Substitutions in an antibody Fv modelled against PTS galactitol transporter subunit IIB

The target was subunit IIB of a PTS galactitol transporter from the Terrabacteria group. Its site combined strands and adjoining loops with a neighboring helical surface.

Target sequence: MKTIIVACGGGIATSATTATKINGRLDDMGLSGKAKAEAVDIKSLDMFMNTADLYVSVTPMARGQQEYPIPTVSGIPFLTGIGADQAMQQIVELLKLK

Starting Fv: VH: QVQLVQSGAEVKKPGASVKVSCKGSGYTFTHHEIHWVRQAPGQRLEWIGEIFPLTGKTKYNQKFKGRVTLTVDISASTAYMELSSLRSEDTAVYYCARLEFEGLFYRNFAIWGQGTLVTVSS VL: DVVMTQSPLSLPVTPGEPASISCRSSQSLDTDYGYTNLNWYLQKPGQSPQLLIYGVPYLDSGVPDRFSGSGSGTDFTLKISRVEAEDVGVYYCMQMTQYPPTFGQGTKVEIK

The two are predicted to dock like this:
Amino acid sequence: MKTIIVACGGGIATSATTATKINGRLDDMGLSGKAKAEAVDIKSLDMFMNTADLYVSVTPMARGQQEYPIPTVSGIPFLTGIGADQAMQQIVELLKLK
Amino acid sequence: QVQLVQSGAEVKKPGASVKVSCKGSGYTFTHHEIHWVRQAPGQRLEWIGEIFPLTGKTKYNQKFKGRVTLTVDISASTAYMELSSLRSEDTAVYYCARLEFEGLFYRNFAIWGQGTLVTVSS
Amino acid sequence: DVVMTQSPLSLPVTPGEPASISCRSSQSLDTDYGYTNLNWYLQKPGQSPQLLIYGVPYLDSGVPDRFSGSGSGTDFTLKISRVEAEDVGVYYCMQMTQYPPTFGQGTKVEIK
Repeated sequence: MKTIIVACGGGIATSATTATKINGRLDDMGLSGKAKAEAVDIKSLDMFMNTADLYVSVTPMARGQQEYPIPTVSGIPFLTGIGADQAMQQIVELLKLK
Repeated sequence: QVQLVQSGAEVKKPGASVKVSCKGSGYTFTHHEIHWVRQAPGQRLEWIGEIFPLTGKTKYNQKFKGRVTLTVDISASTAYMELSSLRSEDTAVYYCARLEFEGLFYRNFAIWGQGTLVTVSS
Repeated sequence: DVVMTQSPLSLPVTPGEPASISCRSSQSLDTDYGYTNLNWYLQKPGQSPQLLIYGVPYLDSGVPDRFSGSGSGTDFTLKISRVEAEDVGVYYCMQMTQYPPTFGQGTKVEIK
């Protein structure tokens, strides 16, 4: 079971919405048994970096601003809809779910 | 280097159809959305729609009311835009663009094809 | 659809002087999670649009720092601190916060 953590500087509700949308797409793809997204508080993010497999960030930054020790993708596409299919495929590939 | 190379200019009569190609190179074609944008002479840029090549999923600007069809040929790394029931108002330069994630978060069009002029006249 | 309105539509400039272009959206482009995707493009004659500013205020790679973008909500500005001859062309703002992506009318910058 791969663990996806989702965090947003704007609060846990945005992270929970993003996680719900990722989990819905995993279920639609038949992958819900292989990975799960969970919203975490941004202030607790460092606690999860050693155990999570992928970080979905909803804290927009400029190119090259911050790097994490695990694969990181933007959660913004799941909130706007723009690029959501591309972002979801990137998650599947990074986690090697197929 | 990432490139999008489009098919050449076309002259069409009203009521006809046109199919513009956009060949991608220098990247994994299936993993990036291709968007289509047009520019009529002296007019603003106008978004037409998008396709995700891996799945063939599309989204269209409602303005085109089912006149546009986006497809891909994965084996040729080529996206296609077909516009039917052409009118003189469809005279424009048609661009393909690859969806980019600038700074990880910001989706944008940084990579464009060279454009394809489609002229619709009697 | 979000309507993007630029002013001025024509901007004759003298090289070495500043230039400023306004872009207004018909609704706020801000989100509750700090995401605003307002972008600026330059289209030189006979060329495809080129990205200058992404997710205002960020400069695209290789863009000179005489270009700057600012704004939030419905009001955005592109500034060129000192116009150079190669800066001529049509400048477009574009929002990609929500579907459909929409562009402004363009501002033609030319040497007078």

Numbering is sequential along each chain, not by an antibody scheme. Initially, heavy-chain CDR-H1 and CDR-H2 faced the target helix bearing D85, Q86 and Q89, while CDR-H3 and the light chain mainly covered target S57–R63 and T72–I82. Every structure and outcome here reflects a computational prediction, not a laboratory measurement. Each round modified the best design so far and was compared with it; substitutions were carried forward only where stated.

(1) Heavy-chain Y106R replaced a CDR-H3 tyrosine that rested against target P60. The predicted effect was strongly negative. No reliable placement of the Fv was obtained, so new contacts could not be assigned. The ring may have supported the loop, or a charge may have been poorly suited to this largely nonpolar patch.

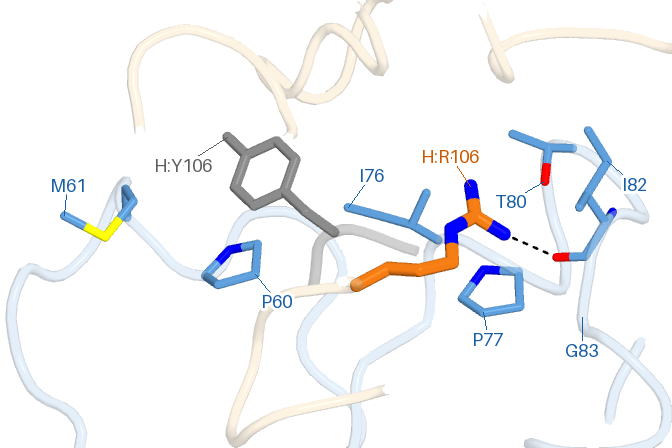
Heavy-chain Y106R near target P60, I76 and I82, with the old side chain gray, the new one orange and target residues blue. These views use one predicted model apiece and draw its polar contacts as dashes; only those that persist from model to model count as bonds in the text.

(2) Heavy-chain H31S+N108I changed a CDR-H1 histidine lying against target E93 and a CDR-H3 asparagine with no consistent target contact. The pair ranked better and was carried forward. The serine only grazed target Q86, and the isoleucine made no consistent contact. Elsewhere, heavy-chain H32 met target Q86, heavy-chain L99 gained a backbone hydrogen bond to it, and heavy-chain F101 reached target G83, while some contacts with target P60, M61 and R63 were lost. The benefit may have come from a shift toward the helix, but could not be assigned to either substitution.

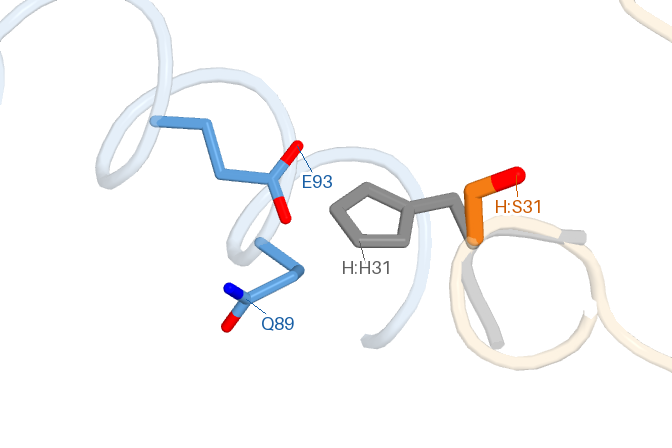
Heavy-chain H31S with target Q89 and E93.

(3) In heavy-chain H32Y+G103V, the original histidine contacted target Q86 and the glycine lightly brushed target R63. The combination was computed to be unfavorable. The tyrosine still met target Q86 and the valine skimmed target M61–R63, but light-chain Y54 lost its hydrogen bond to target R63 and heavy-chain L104 left target S74. A branched residue may have distorted CDR-H3, although this round did not separate the two changes.

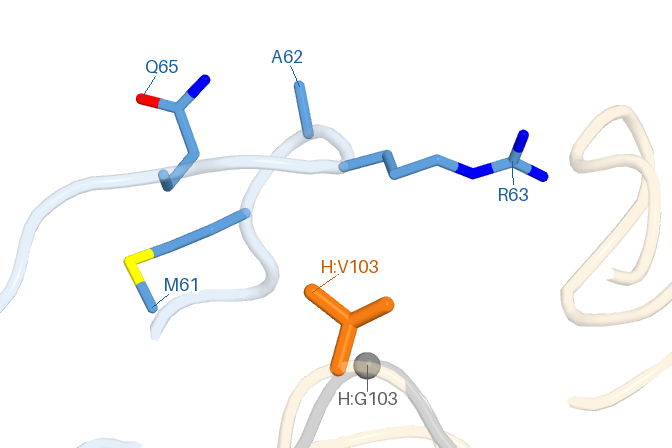
Heavy-chain G103V with target M61, A62, R63 and Q65.

(4) Heavy-chain L104I + light-chain S61N altered a CDR-H3 leucine touching target Q65, V73 and S74, and a CDR-L2 serine without a regular partner. This design ranked worse. The isoleucine made only marginal contact with target T72 and S74, as did the asparagine with target R63. Branching nearer the backbone possibly fitted the target strand less well, though the light-chain change may also have contributed.

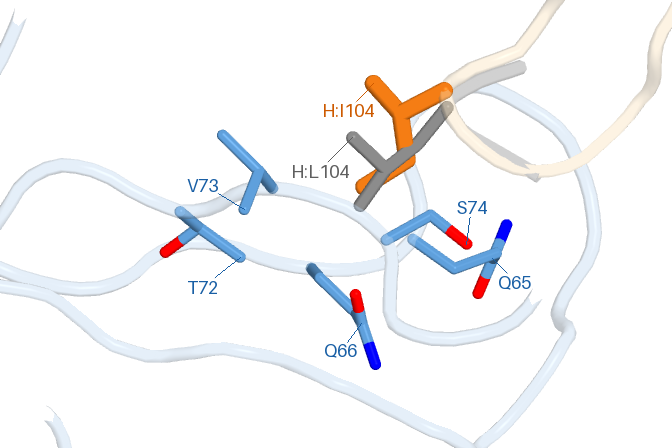
Heavy-chain L104I with target Q65, T72, V73 and S74.

(5) Heavy-chain F52W enlarged the CDR-H2 ring lying across target D85, Q86 and Q89. It was predicted to weaken binding. Tryptophan reached the same residues, but heavy-chain E33, L104 and F105 lost packing against target Q86, S74 and I76, respectively. The extra bulk may have displaced other parts of the interface.

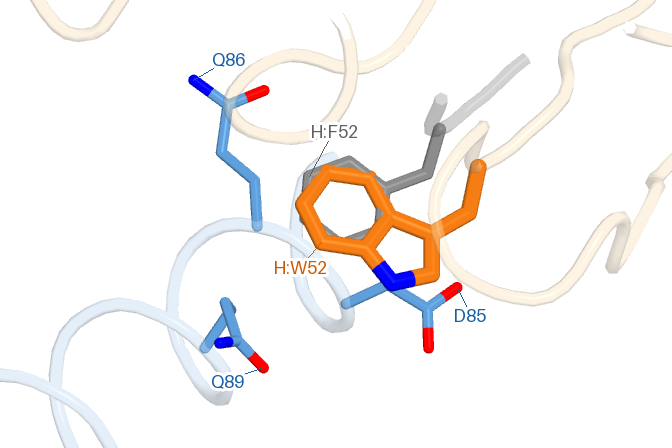
Heavy-chain F52W with target D85, Q86 and Q89.

(6) The next round combined heavy-chain E33T + light-chain M96W. The CDR-H1 glutamate contacted target Q86, with a backbone hydrogen bond, and lay near the like charge of target D85; the CDR-L3 methionine just reached target I82. The pair was predicted to be highly deleterious, and no dependable model of the complex emerged. Crowding by tryptophan was plausible, but could not be distinguished from an effect of threonine.

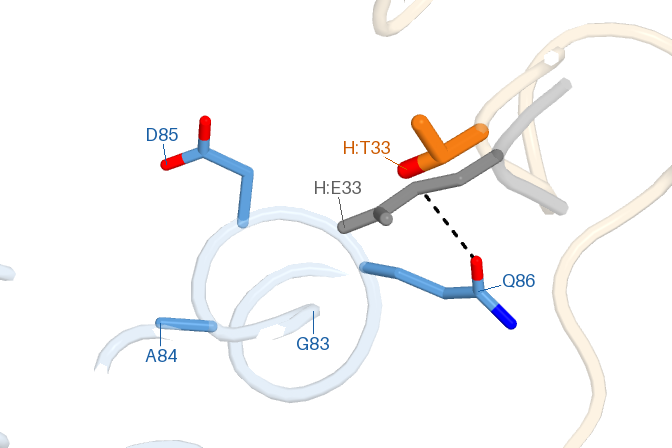
Heavy-chain E33T with target G83, A84, D85 and Q86.

(7) Heavy-chain L104Y+F105W enlarged adjacent CDR-H3 residues. The leucine touched target Q65, V73 and S74, and the phenylalanine sat among target S57, T59, P60, Q65, S74 and I76. The predicted effect was negative. The tyrosine only skimmed target T72 and S74, and the tryptophan lacked the contacts with target S57 and Q65, suggesting that the larger pair seated less closely.

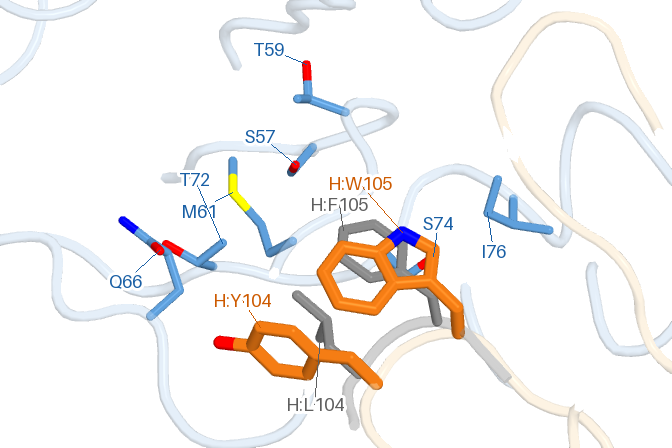
Heavy-chain L104Y+F105W with target S57, T59, T72, S74 and I76.

(8) Heavy-chain G103P placed a rigid residue at the CDR-H3 glycine that brushed target R63. It was predicted to be neutral and was not kept. Proline had no persistent target contact, and the interactions of light-chain Y54 with target R63 and heavy-chain L104 with target S74 were lost. The loop apparently did not need the flexibility of glycine.

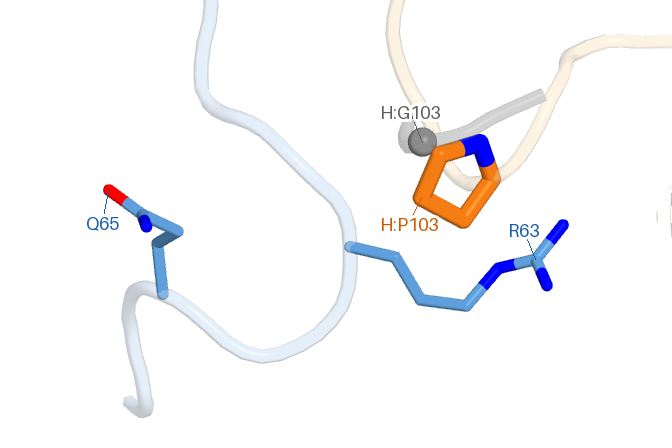
Heavy-chain G103P with target R63 and Q65.

(9) Heavy-chain F52L removed the aromatic ring spanning target D85, Q86 and Q89. The variant ranked far worse. Leucine reached only target D85, and target Q86 also lost its contact with heavy-chain H32 and its hydrogen bond with heavy-chain L99. The flat ring probably both covered the helix and helped position neighboring loops.

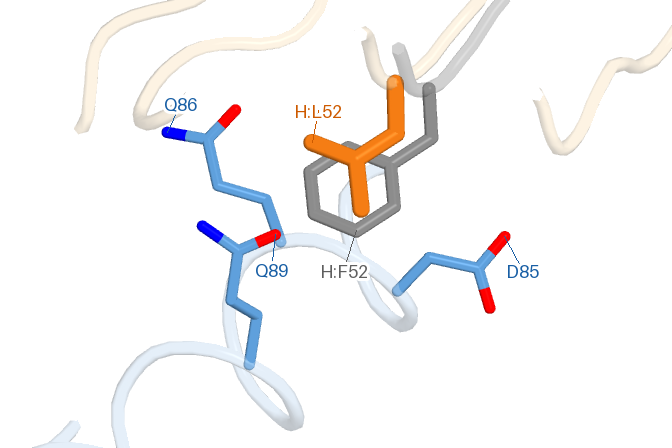
Heavy-chain F52L with target D85, Q86 and Q89.

(10) Heavy-chain L99M changed the leucine at the base of CDR-H3 that formed a backbone hydrogen bond with target Q86. This was computed to be very unfavorable, with no trustworthy binding geometry. Since methionine has the same backbone groups, the branched shape of leucine may have been what held this segment in place.

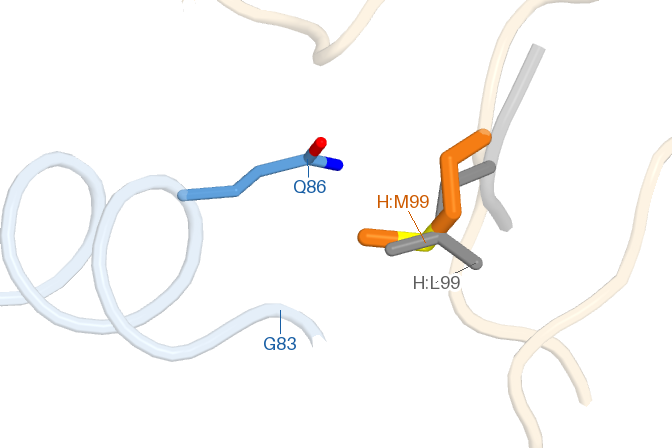
Heavy-chain L99M with target G83 and Q86.

(11) Light-chain Y99M replaced the CDR-L3 tyrosine covering target G81 and I82. Binding was predicted to weaken. Methionine kept both contacts, and heavy-chain K59 gained a hydrogen bond to the target G81 backbone. However, hydrogen bonds from heavy-chain R107 to the target I82 backbone and from light-chain Y54 to target R63 disappeared. A rigid ring may have supported this target loop better than a flexible side chain.

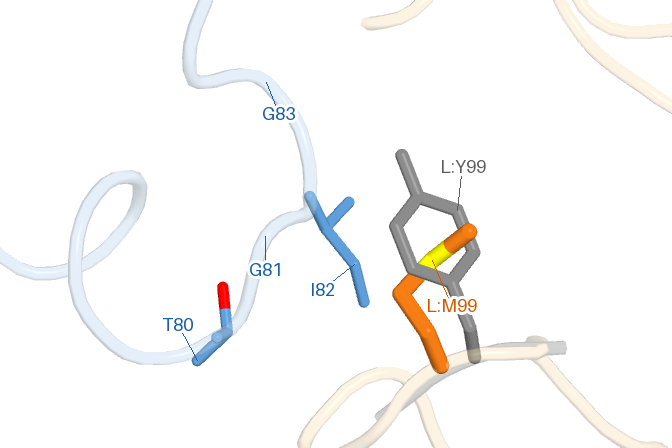
Light-chain Y99M with target T80, G81, I82 and G83.

(12) Heavy-chain H32Y+G103P revisited the histidine on target Q86 and the glycine beside target R63. The predicted effect was positive, and this became the best design so far. The tyrosine lay against target Q86, while the proline grazed target Q65. Because proline alone was neutral, the gain pointed to tyrosine, at least alongside proline; its larger ring may have covered the glutamine better. The contact losses of round 3 recurred, so valine itself, rather than those losses, was the likelier liability there.

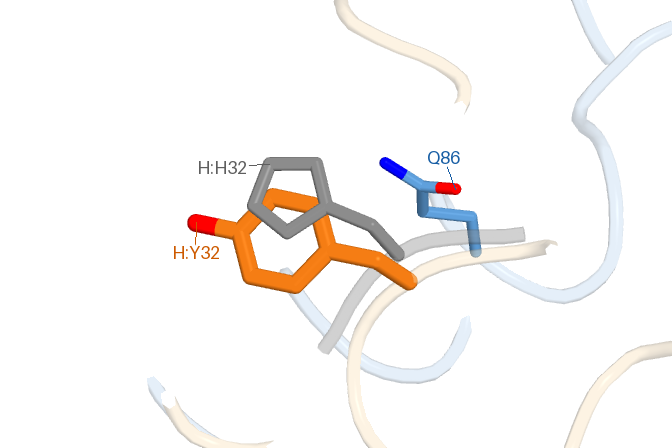
Heavy-chain H32Y with target Q86.

(13) Heavy-chain F52Y + light-chain T97Y added a hydroxyl to the ring on target D85, Q86 and Q89, and enlarged a CDR-L3 threonine in faint contact with target T80 and I82. The design ranked far worse. Both positions kept their partners, and heavy-chain Y106 and R107 gained contacts with target P60 and T80, respectively. The contacts did not explain the result; a poorly accommodated hydroxyl or crowding within the Fv were both possible.

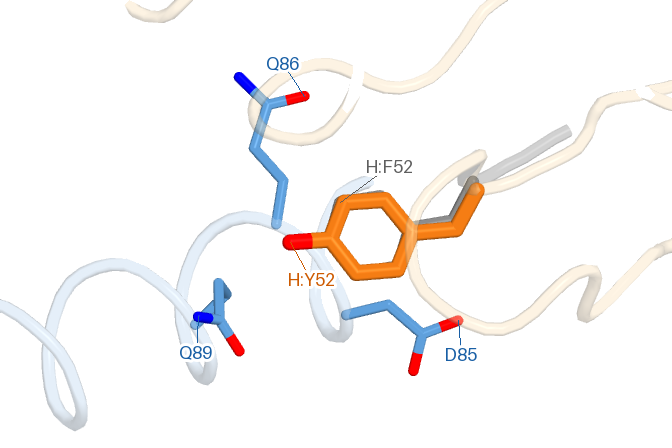
Heavy-chain F52Y with target D85, Q86 and Q89.

(14) Heavy-chain E33L + light-chain Y33I replaced the glutamate touching target G83 and Q86 near D85, and a CDR-L1 tyrosine on target V58, I76 and L79. The ranking was essentially unchanged, and neither was retained. Leucine preserved the packing and backbone hydrogen bond without the like charge, whereas isoleucine no longer reached target L79. Either both changes were tolerated, or relief of repulsion offset poorer hydrophobic coverage.

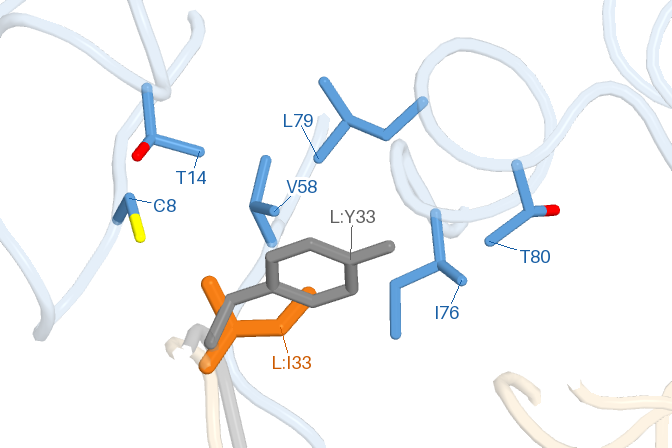
Light-chain Y33I with target T14, V58, I76 and L79.

(15) Heavy-chain L54I+F105W changed a CDR-H2 leucine on target Q89 and the phenylalanine among target S57, T59, P60, S74 and I76. The pair was predicted to weaken binding greatly. Yet isoleucine kept its contact, tryptophan added hydrogen bonding to target S57 and packing against target M61, and heavy-chain E102 formed a salt bridge with target R63. These contacts did not account for the outcome. Tryptophan was shared with round 7, making its bulk a suspect, but it was never tested alone.

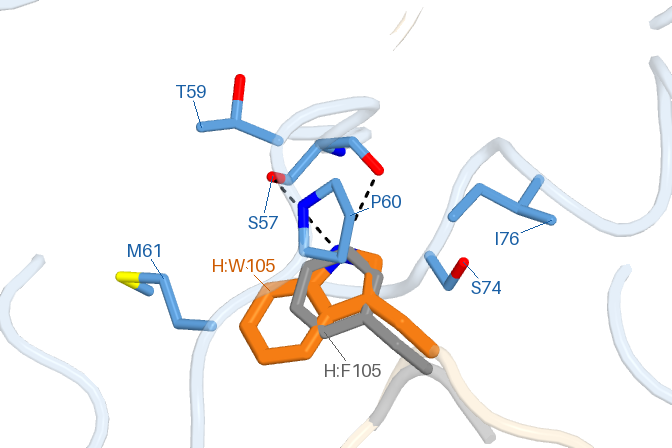
Heavy-chain F105W with target S57, T59, P60, M61, S74 and I76.

(16) Heavy-chain L104K+R107F exchanged a leucine, by then only skimming target T72 and S74, and a CDR-H3 arginine lying on target P77 and I82. The predicted effect was neutral, and the pair was set aside. Lysine remained peripheral. The new phenylalanine kept the arginine's partners and added target G83, but heavy-chain F101 lost target G83 and Q86, suggesting that the two rings competed for one surface.

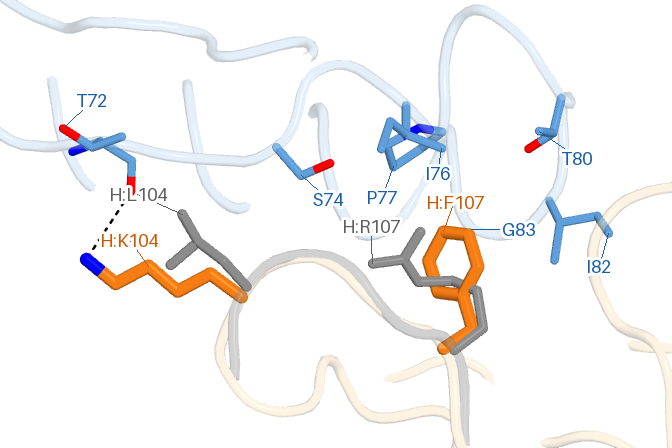
Heavy-chain L104K+R107F with target T72, S74, P77, I82 and G83.

(17) Heavy-chain R107Q substituted a shorter, uncharged residue for the arginine on target P77 and I82. It was predicted to be beneficial and was carried forward. Glutamine lightly contacted target I76, P77, T80 and I82; heavy-chain L99 gained packing against target Q86, while heavy-chain F105 left target I76. Removing a charge from this mostly nonpolar patch, without introducing a bulky ring, may have let CDR-H3 settle more comfortably.

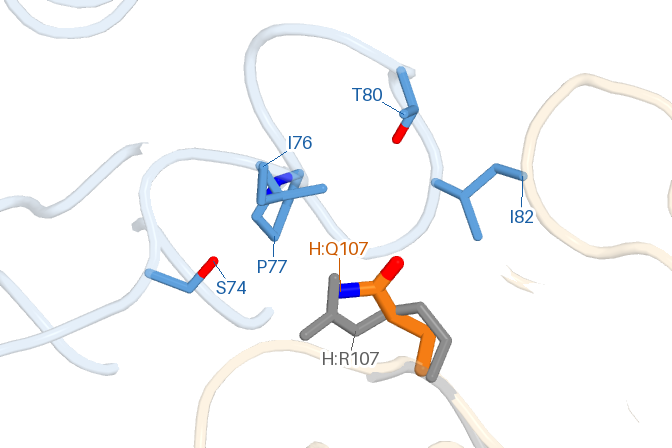
Heavy-chain R107Q with target I76, P77, T80 and I82.

(18) Heavy-chain E33K reversed the charge of the glutamate near target D85, which also packed against target Q86 and made a backbone hydrogen bond to it. The substitution was computed to be strongly unfavorable. Lysine formed a salt bridge with target D85 and kept the hydrogen bond, but lost the packing against target Q86. That packing, which leucine preserved in round 14, may have mattered more than charge pairing.

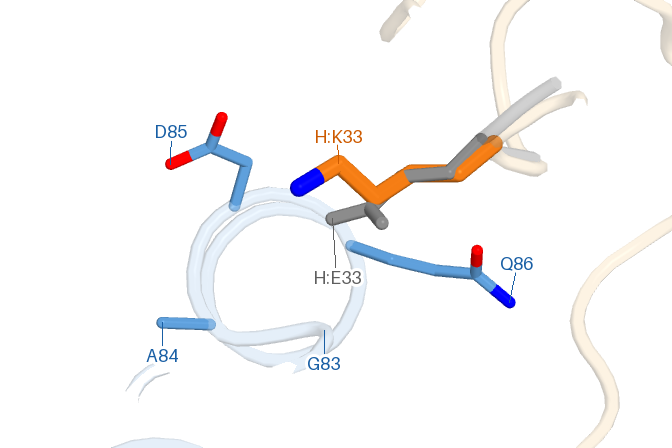
Heavy-chain E33K with target G83, A84, D85 and Q86.

The best design overall came from round 17. It carried heavy-chain H31S+H32Y+G103P+R107Q+N108I with an unchanged light chain, ranked far better than the start, and had a confidently modelled interface.

Final Fv: VH: QVQLVQSGAEVKKPGASVKVSCKGSGYTFTSYEIHWVRQAPGQRLEWIGEIFPLTGKTKYNQKFKGRVTLTVDISASTAYMELSSLRSEDTAVYYCARLEFEPLFYQIFAIWGQGTLVTVSS VL: DVVMTQSPLSLPVTPGEPASISCRSSQSLDTDYGYTNLNWYLQKPGQSPQLLIYGVPYLDSGVPDRFSGSGSGTDFTLKISRVEAEDVGVYYCMQMTQYPPTFGQGTKVEIK

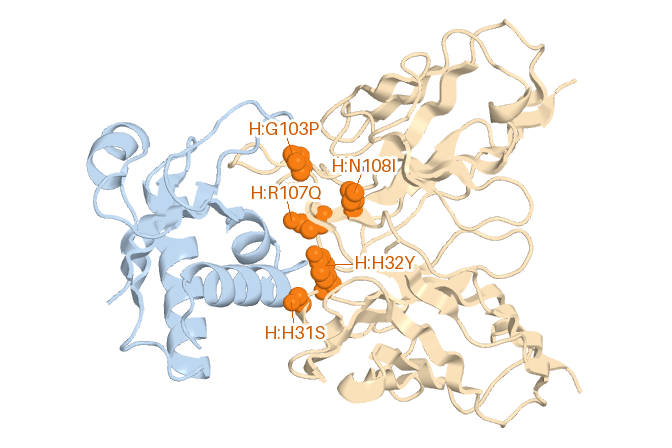
The final complex, with the target pale blue, the Fv pale orange and side chains differing from the start as orange spheres.

The predictions favored close packing around target Q86, supplied by heavy-chain Y32, E33, F52, L99 and F101. Phenylalanine was preferred at heavy-chain position 52 over both leucine and tryptophan, and leucine at heavy-chain position 99 over methionine. Along the same helix, heavy-chain K57 paired with target D85, heavy-chain L54 covered target Q89, and heavy-chain S31 hydrogen-bonded to target E93.

Across the rest of the site, the favored design placed aromatic rings against the target: heavy-chain F105 near P60 and S74, light-chain Y33 and Y35 around I76, and light-chain Y99 over G81 and I82. Within CDR-H3, the predictions preferred tyrosine to arginine at position 106 and glutamine to arginine at 107, and tolerated proline at 103. They argued against lysine at heavy-chain position 33 and, on paired evidence only, valine at heavy-chain 103 and tryptophan at heavy-chain 105. Overall, they favored preserving the fit around target Q86 over adding bulk or a salt bridge.